# Designing a nanobody against a Bradyrhizobium PEPxxWA-CTERM protein

The target is a PEPxxWA-CTERM sorting domain-containing protein from Bradyrhizobium.

Target sequence: MNKSRLIALALMVLAFAGVTQRADAMVVTYNLSLTPTDGSPYSGSGLLTLDRPVAASGLDTIAAADITGLTFTIDGHTFGLGIPKFTLVTVQFLNGALYDITSSGFSTDNYVSLFTTAVYSYYDMHTGHGSNGVLTATLAATPAVPEPSTWAMLILGFAAVGFMAYRRRNAPAAA

Starting nanobody, numbered sequentially along the chain: EVQLVESGGGVVQPGGSLRLSCVASRIISRLEDMAWYRQTPGNQRDWLATIIIGDLTNYADSVKGRFTVSRDNAKNTVYLQMNSLRPEDTALYYCRDMVRQYWGQGTLVTVSS

The two are predicted to dock like this:
Amino acid sequence: MNKSRLIALALMVLAFAGVTQRADAMVVTYNLSLTPTDGSPYSGSGLLTLDRPVAASGLDTIAAADITGLTFTIDGHTFGLGIPKFTLVTVQFLNGALYDITSSGFSTDNYVSLFTTAVYSYYDMHTGHGSNGVLTATLAATPAVPEPSTWAMLILGFAAVGFMAYRRRNAPAAA
Amino acid sequence: EVQLVESGGGVVQPGGSLRLSCVASRIISRLEDMAWYRQTPGNQRDWLATIIIGDLTNYADSVKGRFTVSRDNAKNTVYLQMNSLRPEDTALYYCRDMVRQYWGQGTLVTVSS
């Protein structure tokens, strides 16, 4: 009985210790939106991933080394880093909000192009489809991660109370 | 005010060459994505070639291998080099600023013997 409880407590402590995540690979993700302002039905979406947070105030020009991904999808076409014939010039945030993503590229279909700044222009030379509008970004929601000290204090508190109750009820009578 | 001005059009014999220029106004502080189109009477403007940031290019199948788009950012100018011209290349040629949606007024190319 007492050995089983000690083993269970040790396993619980080991399981909790194994829950801590490595923090050396930070990923900050923005959901991008291409919203037409010209009456076109062709809207788009995208992802921008960074390996650091943006500055909360002032102009933050994101260095190329900090940009880990950029993709856009519109009208079934994909653009971005890793696609041939794509150029990224700058990514800037102002006071924590997207200010500019200056980029241009062709999709894997060489007749289809996308240009961005704070706005965008999409054209498909085969179909004649196009849209022009605004480019916006919203920070993707991440799960809340409890602070390790909070979880550690709760676990230690419950363990301490349980140990004190156990010791008090099972304390041997010294002679 | 006029933002794009094409030039270099003229009359040329089949098999000949022409170089068109598109000079952007200084209000356009840098060239970004630029394209060439052409138009024959009674038809919509046909896309020919696009040059984007980084000097990457694409071409319509009808002109690939014969036409070359390029630019000189110091002169705020985009070029269309047209080689091996054919009578069906006769058209009014336009440049377009794909970012700001400006069109030039066009320059006429006539290919005839």

All structures and effects described here come from computational prediction, not measurement, and real binding may differ.

Step 1. Y59M+V99W is expected to reduce affinity greatly. In the starting binder, Tyr59 in CDR2 only grazes target Tyr111, while Val99 in CDR3 rests against target Phe115. The variant has no reliable predicted binding mode. Tryptophan may be too bulky for the valine's place, but the loss of the ring at 59 could also contribute. The starting design remains the running best.

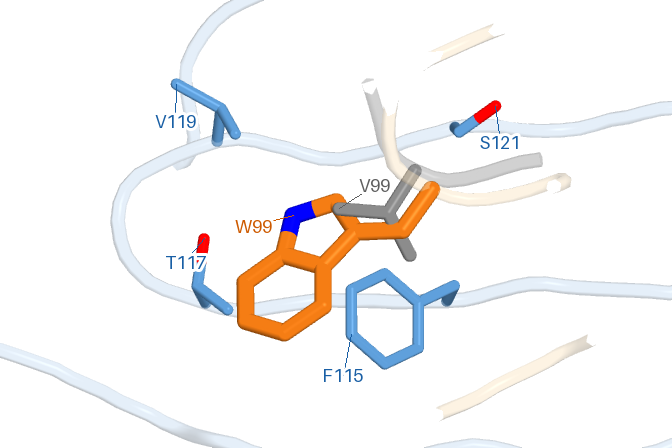
V99W beside target Phe115, Thr117, Val119 and Ser121, with the old side chain in gray, the new one in orange and target residues in blue. Here and below, any dashes link polar atoms that lie close in one sampled model; the text goes by what most predictions agree on, which may be fewer bonds.

Step 2. R30Y+Y59F is expected to give a stronger binder. Position 30 in CDR1 makes no lasting target contact as arginine or tyrosine, and Phe59 brushes target Tyr111 just as Tyr59 does. The contacts therefore do not explain the gain, and neither substitution can be credited alone. Both are carried forward in the new running best.

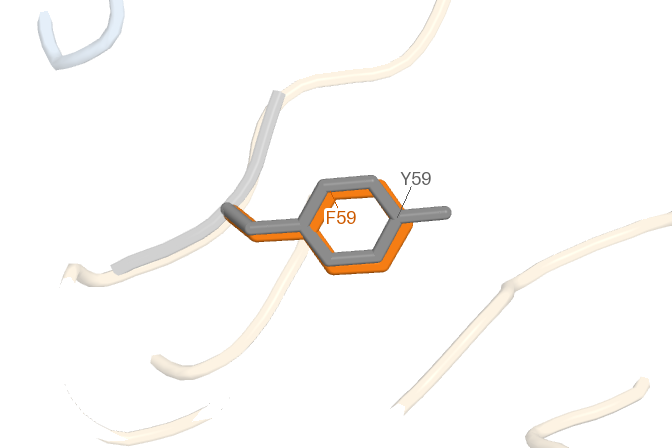
Y59F, with no target residue close enough to be drawn.

Step 3. The I53D+R96M variant is expected to be a much weaker binder. Ile53 in CDR2 lies against target Thr87, Val89, Ser104 and Phe115, and its backbone hydrogen-bonds to Thr87. Arg96 in CDR3 lightly touches target Tyr123. With both replaced, the model cannot place the binder with confidence. Burying a carboxylate on this largely nonpolar patch is probably costly, although losing the arginine may matter as much. The pair is dropped.

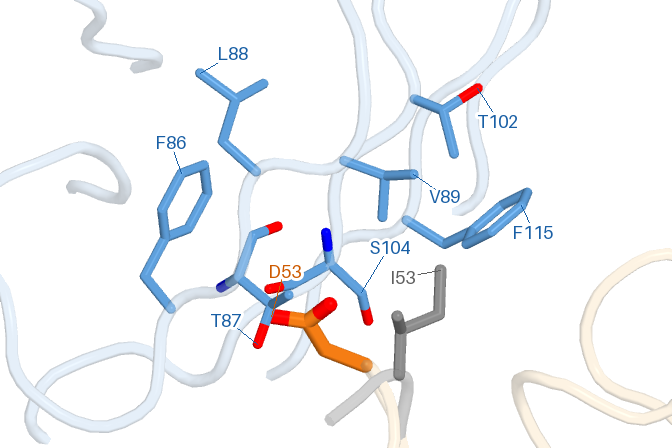
I53D laid onto the earlier design's pose, near target Thr87, Val89, Ser104 and Phe115.

Step 4. F59I is expected to reduce affinity. The faint contact between Phe59 and target Tyr111 disappears with isoleucine. So marginal a contact is an incomplete explanation, and the aromatic ring may also support the binder's own structure at the end of CDR2. Phe59 stays.

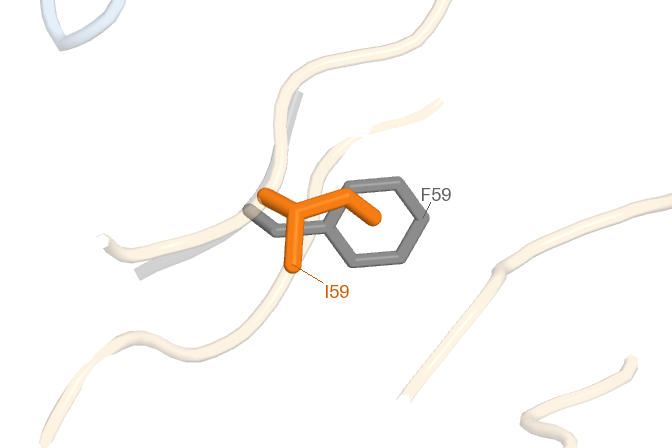
F59I, with no target residue near enough to be shown.

Step 5. Q101D, in CDR3, is expected to enhance affinity. Gln101 hydrogen-bonds to target Tyr123, whereas Asp101 has no persistent target contact. Instead, the backbone of binder Met98 gains a hydrogen bond to Tyr123. The shorter side chain may let the loop settle more favorably against the tyrosine, so giving up a direct contact need not be a loss. Asp101 joins the running best, alongside Tyr30 and Phe59.

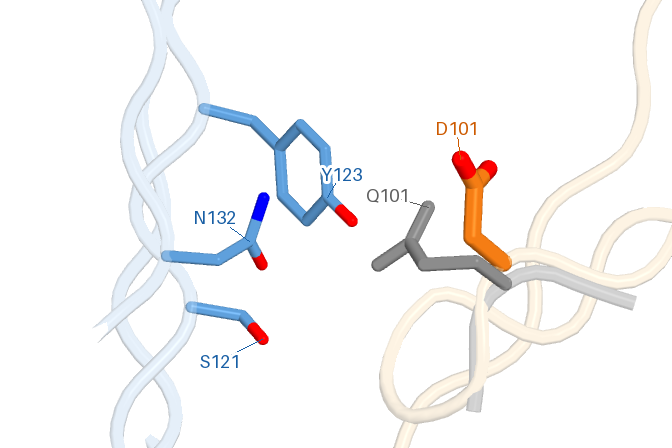
Q101D with target Ser121, Tyr123 and Asn132.

Step 6. With D33N+F59Y, a much weaker binder is expected. Asp33 in CDR1 hydrogen-bonds to target Ser104 and lies against Phe115, while Phe59 only skims target Tyr111. The variant has no dependable modelled position on the target. Because the starting design accommodates Tyr59, suspicion falls on Asn33, which keeps the size of aspartate but loses its charge. The change is not tested alone, however, and neither substitution is kept.

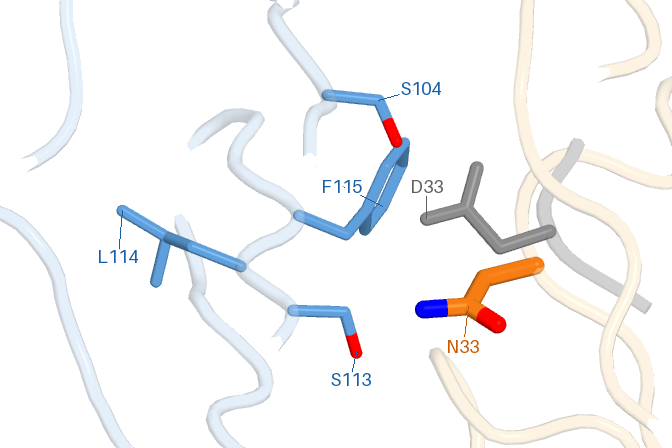
D33N with target Ser104, Ser113, Leu114 and Phe115.

Step 7. D33L+R96Y is expected to reduce affinity sharply. No credible complex is predicted, so the contacts of Asp33 with target Ser104 and Phe115, and of Arg96 with target Tyr123, have no clear replacements. A leucine side chain cannot hydrogen-bond to the serine, and tyrosine lacks arginine's charge and flexibility. Either could account for the result, and the running best is unchanged.

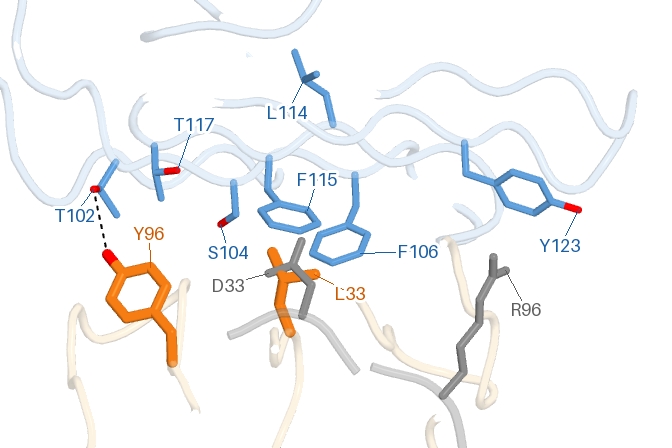
D33L+R96Y near target Ser104, Phe106, Phe115 and Tyr123.

Step 8. A far weaker binder is expected from L56A+V99A. Leu56 in CDR2 covers target Lys85 and Phe86, but Ala56 reaches only Lys85. Ala99 still meets target Phe115, as valine does, while framework Tyr37 loses its contact with target Met125. Trimming both side chains probably buries less nonpolar surface, though their shares of the loss cannot be separated. The variant is set aside.

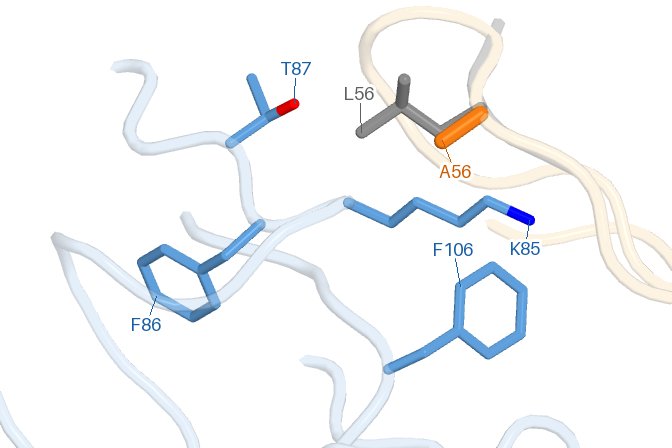
L56A with target Lys85, Phe86, Thr87 and Phe106.

Step 9. I53L+M98F is expected to lower affinity substantially. Leu53 keeps the backbone hydrogen bond to target Thr87 and still meets Thr87, Ser104 and Phe115, but it misses Val89. In CDR3, Phe98 lies against target Tyr123 and Met125 as Met98 does, yet the backbone hydrogen bond to Tyr123 is gone. A new hydrogen bond from binder Asn58 to target Asn110 does not compensate. Both changes preserve hydrophobicity, which suggests that shape matters at one or both sites. Ile53 and Met98 remain.

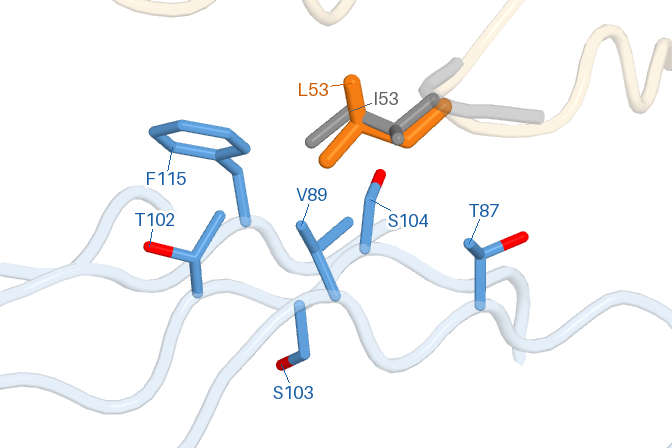
I53L near target Thr87, Val89, Ser104 and Phe115.

Step 10. The D33E+L56W variant is expected to be a much weaker binder. Glu33 retains the contact with target Phe115 but loses the hydrogen bond to Ser104. Trp56 leaves target Lys85 and Phe86 and only brushes Phe106 and Asn110. Elsewhere, binder Tyr37, Ile52 and Ala60 lose contact with target Met125, Ser104 and Tyr111, respectively. Such scattered losses suggest that one or both larger side chains shift the whole binder. Neither is adopted.

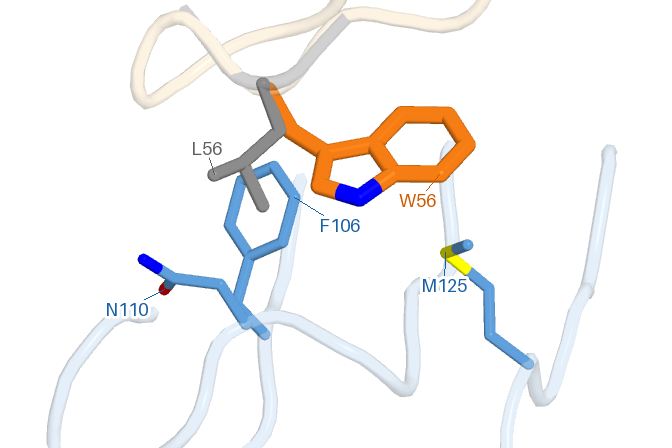
L56W, with the old binder laid onto the new pose, near target Phe106, Asn110 and Met125.

Step 11. I52Q+N58L is expected to cause a large drop in affinity. In CDR2, Ile52 lies across target Ser104, Gly105 and Phe106, while Asn58 hydrogen-bonds to target Lys85 and touches Phe106 and Asn110. The variant's placement is too uncertain to assign contacts. The pair puts a polar group at a packing site and removes one from a hydrogen-bonding site, and either mismatch could be responsible. The running best stands.

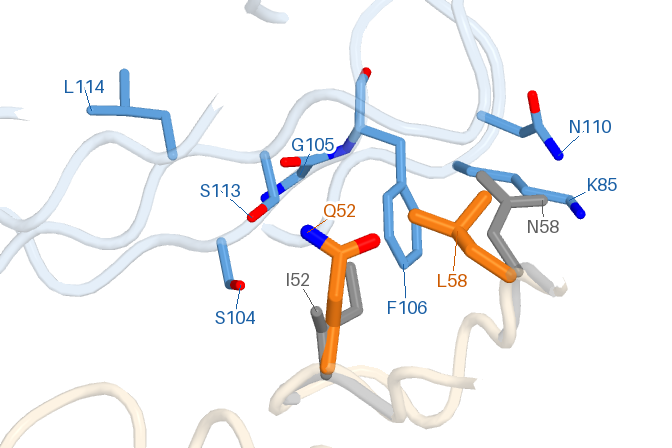
I52Q+N58L laid onto the earlier design's pose, near target Lys85, Ser104, Gly105, Phe106 and Asn110.

Step 12. T57N is expected to make the binder far weaker. Thr57 in CDR2 hydrogen-bonds to target Lys85 through its backbone, which asparagine could in principle also do, yet no convincing complex is predicted. The contacts alone do not explain this. Threonine's β-branched side chain favors an extended backbone and may hold this segment in the shape needed. Thr57 is retained.

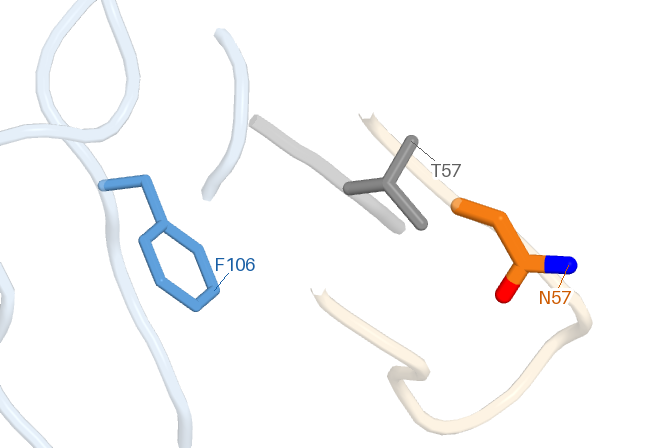
T57N with target Phe106.

Step 13. For I52Y+R96H, a large reduction in affinity is expected. Ile52 fits against target Ser104, Gly105 and Phe106, and Arg96 against target Tyr123, but the variant finds no well-defined binding mode. A tyrosine ring may crowd the strand around Gly105, while histidine is shorter than arginine and mostly uncharged. The two effects cannot be told apart, and both substitutions are discarded.

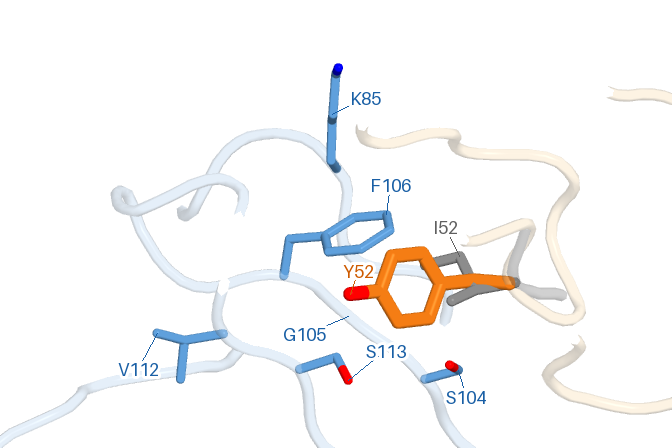
I52Y laid onto the earlier design's pose, near target Lys85, Ser104, Gly105 and Phe106.

Step 14. R96Q+V99I is expected to yield a much weaker binder. These CDR3 positions normally meet target Tyr123 and Phe115, respectively, but the model no longer docks the variant reliably. Isoleucine adds just one carbon to valine, whereas glutamine removes a charge. Every replacement of Arg96 so far accompanies an uncertain complex, which points toward that position without isolating it. The running best is kept.

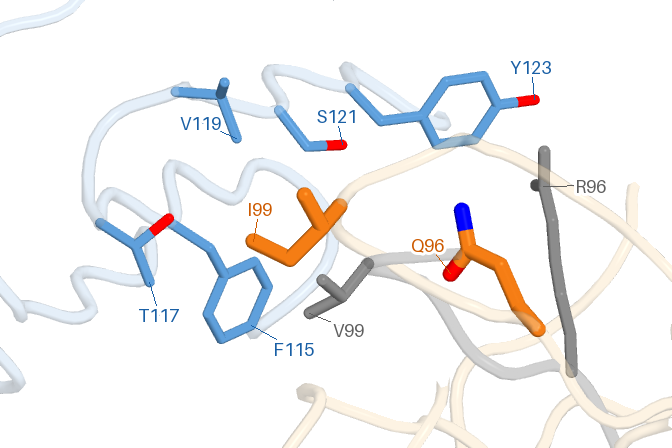
R96Q+V99I near target Phe115, Ser121 and Tyr123.

Step 15. G54D+V99I is expected to reduce affinity greatly. Ile99 still rests on target Phe115, so it is compatible with a defined complex. In CDR2, Asp54 presses against target Thr87, which Gly54 only grazes, and neighboring Ile53 loses its backbone hydrogen bond to that residue. Binder Arg96 also loses target Tyr123, although Asn58 gains a hydrogen bond to target Asn110. A side chain at 54 may distort the turn, but Ile99 could share responsibility. Neither is carried forward.

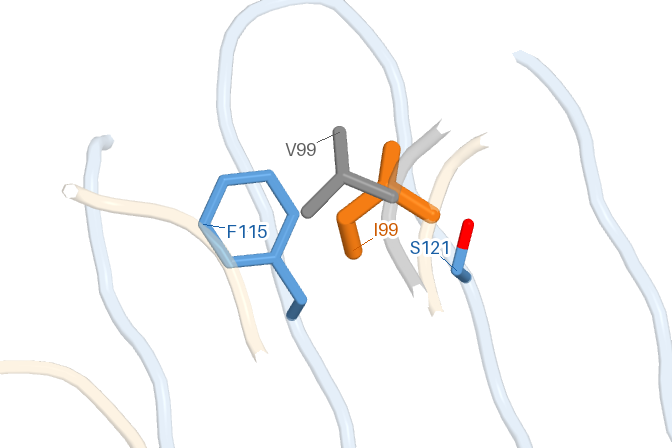
V99I with target Phe115 and Ser121.

Step 16. R96S is expected to give a far weaker binder. Arg96 lies against target Tyr123, and with serine in its place the predicted binding mode becomes unreliable. This single substitution shows that the arginine matters in its own right. Since methionine, tyrosine, histidine and glutamine also appear only in poorly placed variants, its length and positive charge may both be needed, whether to engage the tyrosine ring or to organize the binder's loops. Arg96 stays.

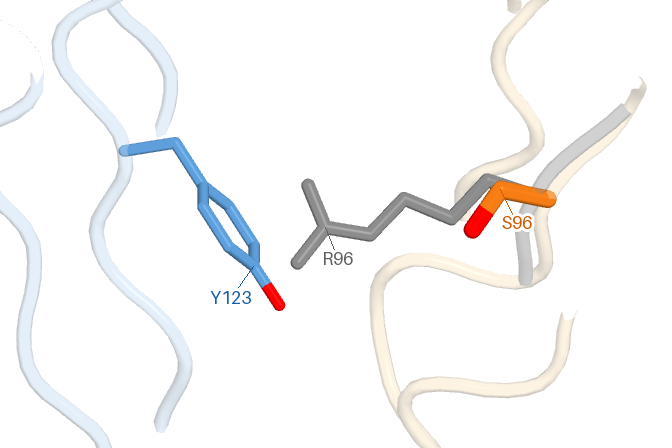
R96S laid onto the earlier design's pose, with target Tyr123.

The best design overall is that of step 5, carrying R30Y+Y59F+Q101D. Its interface is predicted with confidence, and it is expected to be a much stronger binder than the starting nanobody.

Final sequence: EVQLVESGGGVVQPGGSLRLSCVASRIISYLEDMAWYRQTPGNQRDWLATIIIGDLTNFADSVKGRFTVSRDNAKNTVYLQMNSLRPEDTALYYCRDMVRDYWGQGTLVTVSS

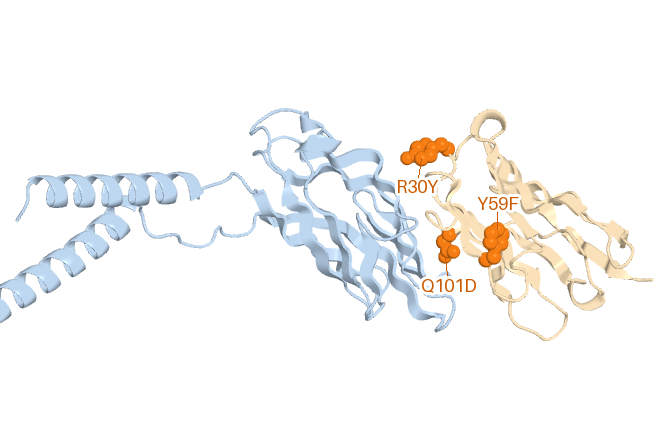
The whole final complex, with the target in pale blue, the binder in pale orange and the side chains that differ from the start as orange spheres.

The predictions favor a binder that covers the target's exposed strands with closely fitting side chains. In CDR2, branched nonpolar Ile52 and Ile53 cover target Ser104 to Phe106 and the patch of Thr87, Val89 and Phe115. Leu56 covers target Lys85 and Phe86, while the Thr57 backbone and polar Asn58 hydrogen-bond to Lys85. In CDR1, short, acidic Asp33 pairs with target Ser104 and joins Glu32 against Phe115. In CDR3, compact Val99 also meets Phe115, and long, positive Arg96 and flexible Met98 engage target Tyr123. Framework Tyr37, Trp47, Ala60 and Asp61 complete the interface around target Tyr111 and Met125.

The favored changes lie at the margins: aspartate at binder position 101, and tyrosine at 30 together with phenylalanine at 59. The clearest things to avoid are replacing Arg96, putting asparagine at 57 and exchanging the ring at 59 for isoleucine. Paired substitutions also argue, less directly, against altering Asp33, adding a side chain at Gly54, removing the polar group at 58, or changing the size, shape or polarity of the nonpolar residues at 52, 53, 56, 98 and 99.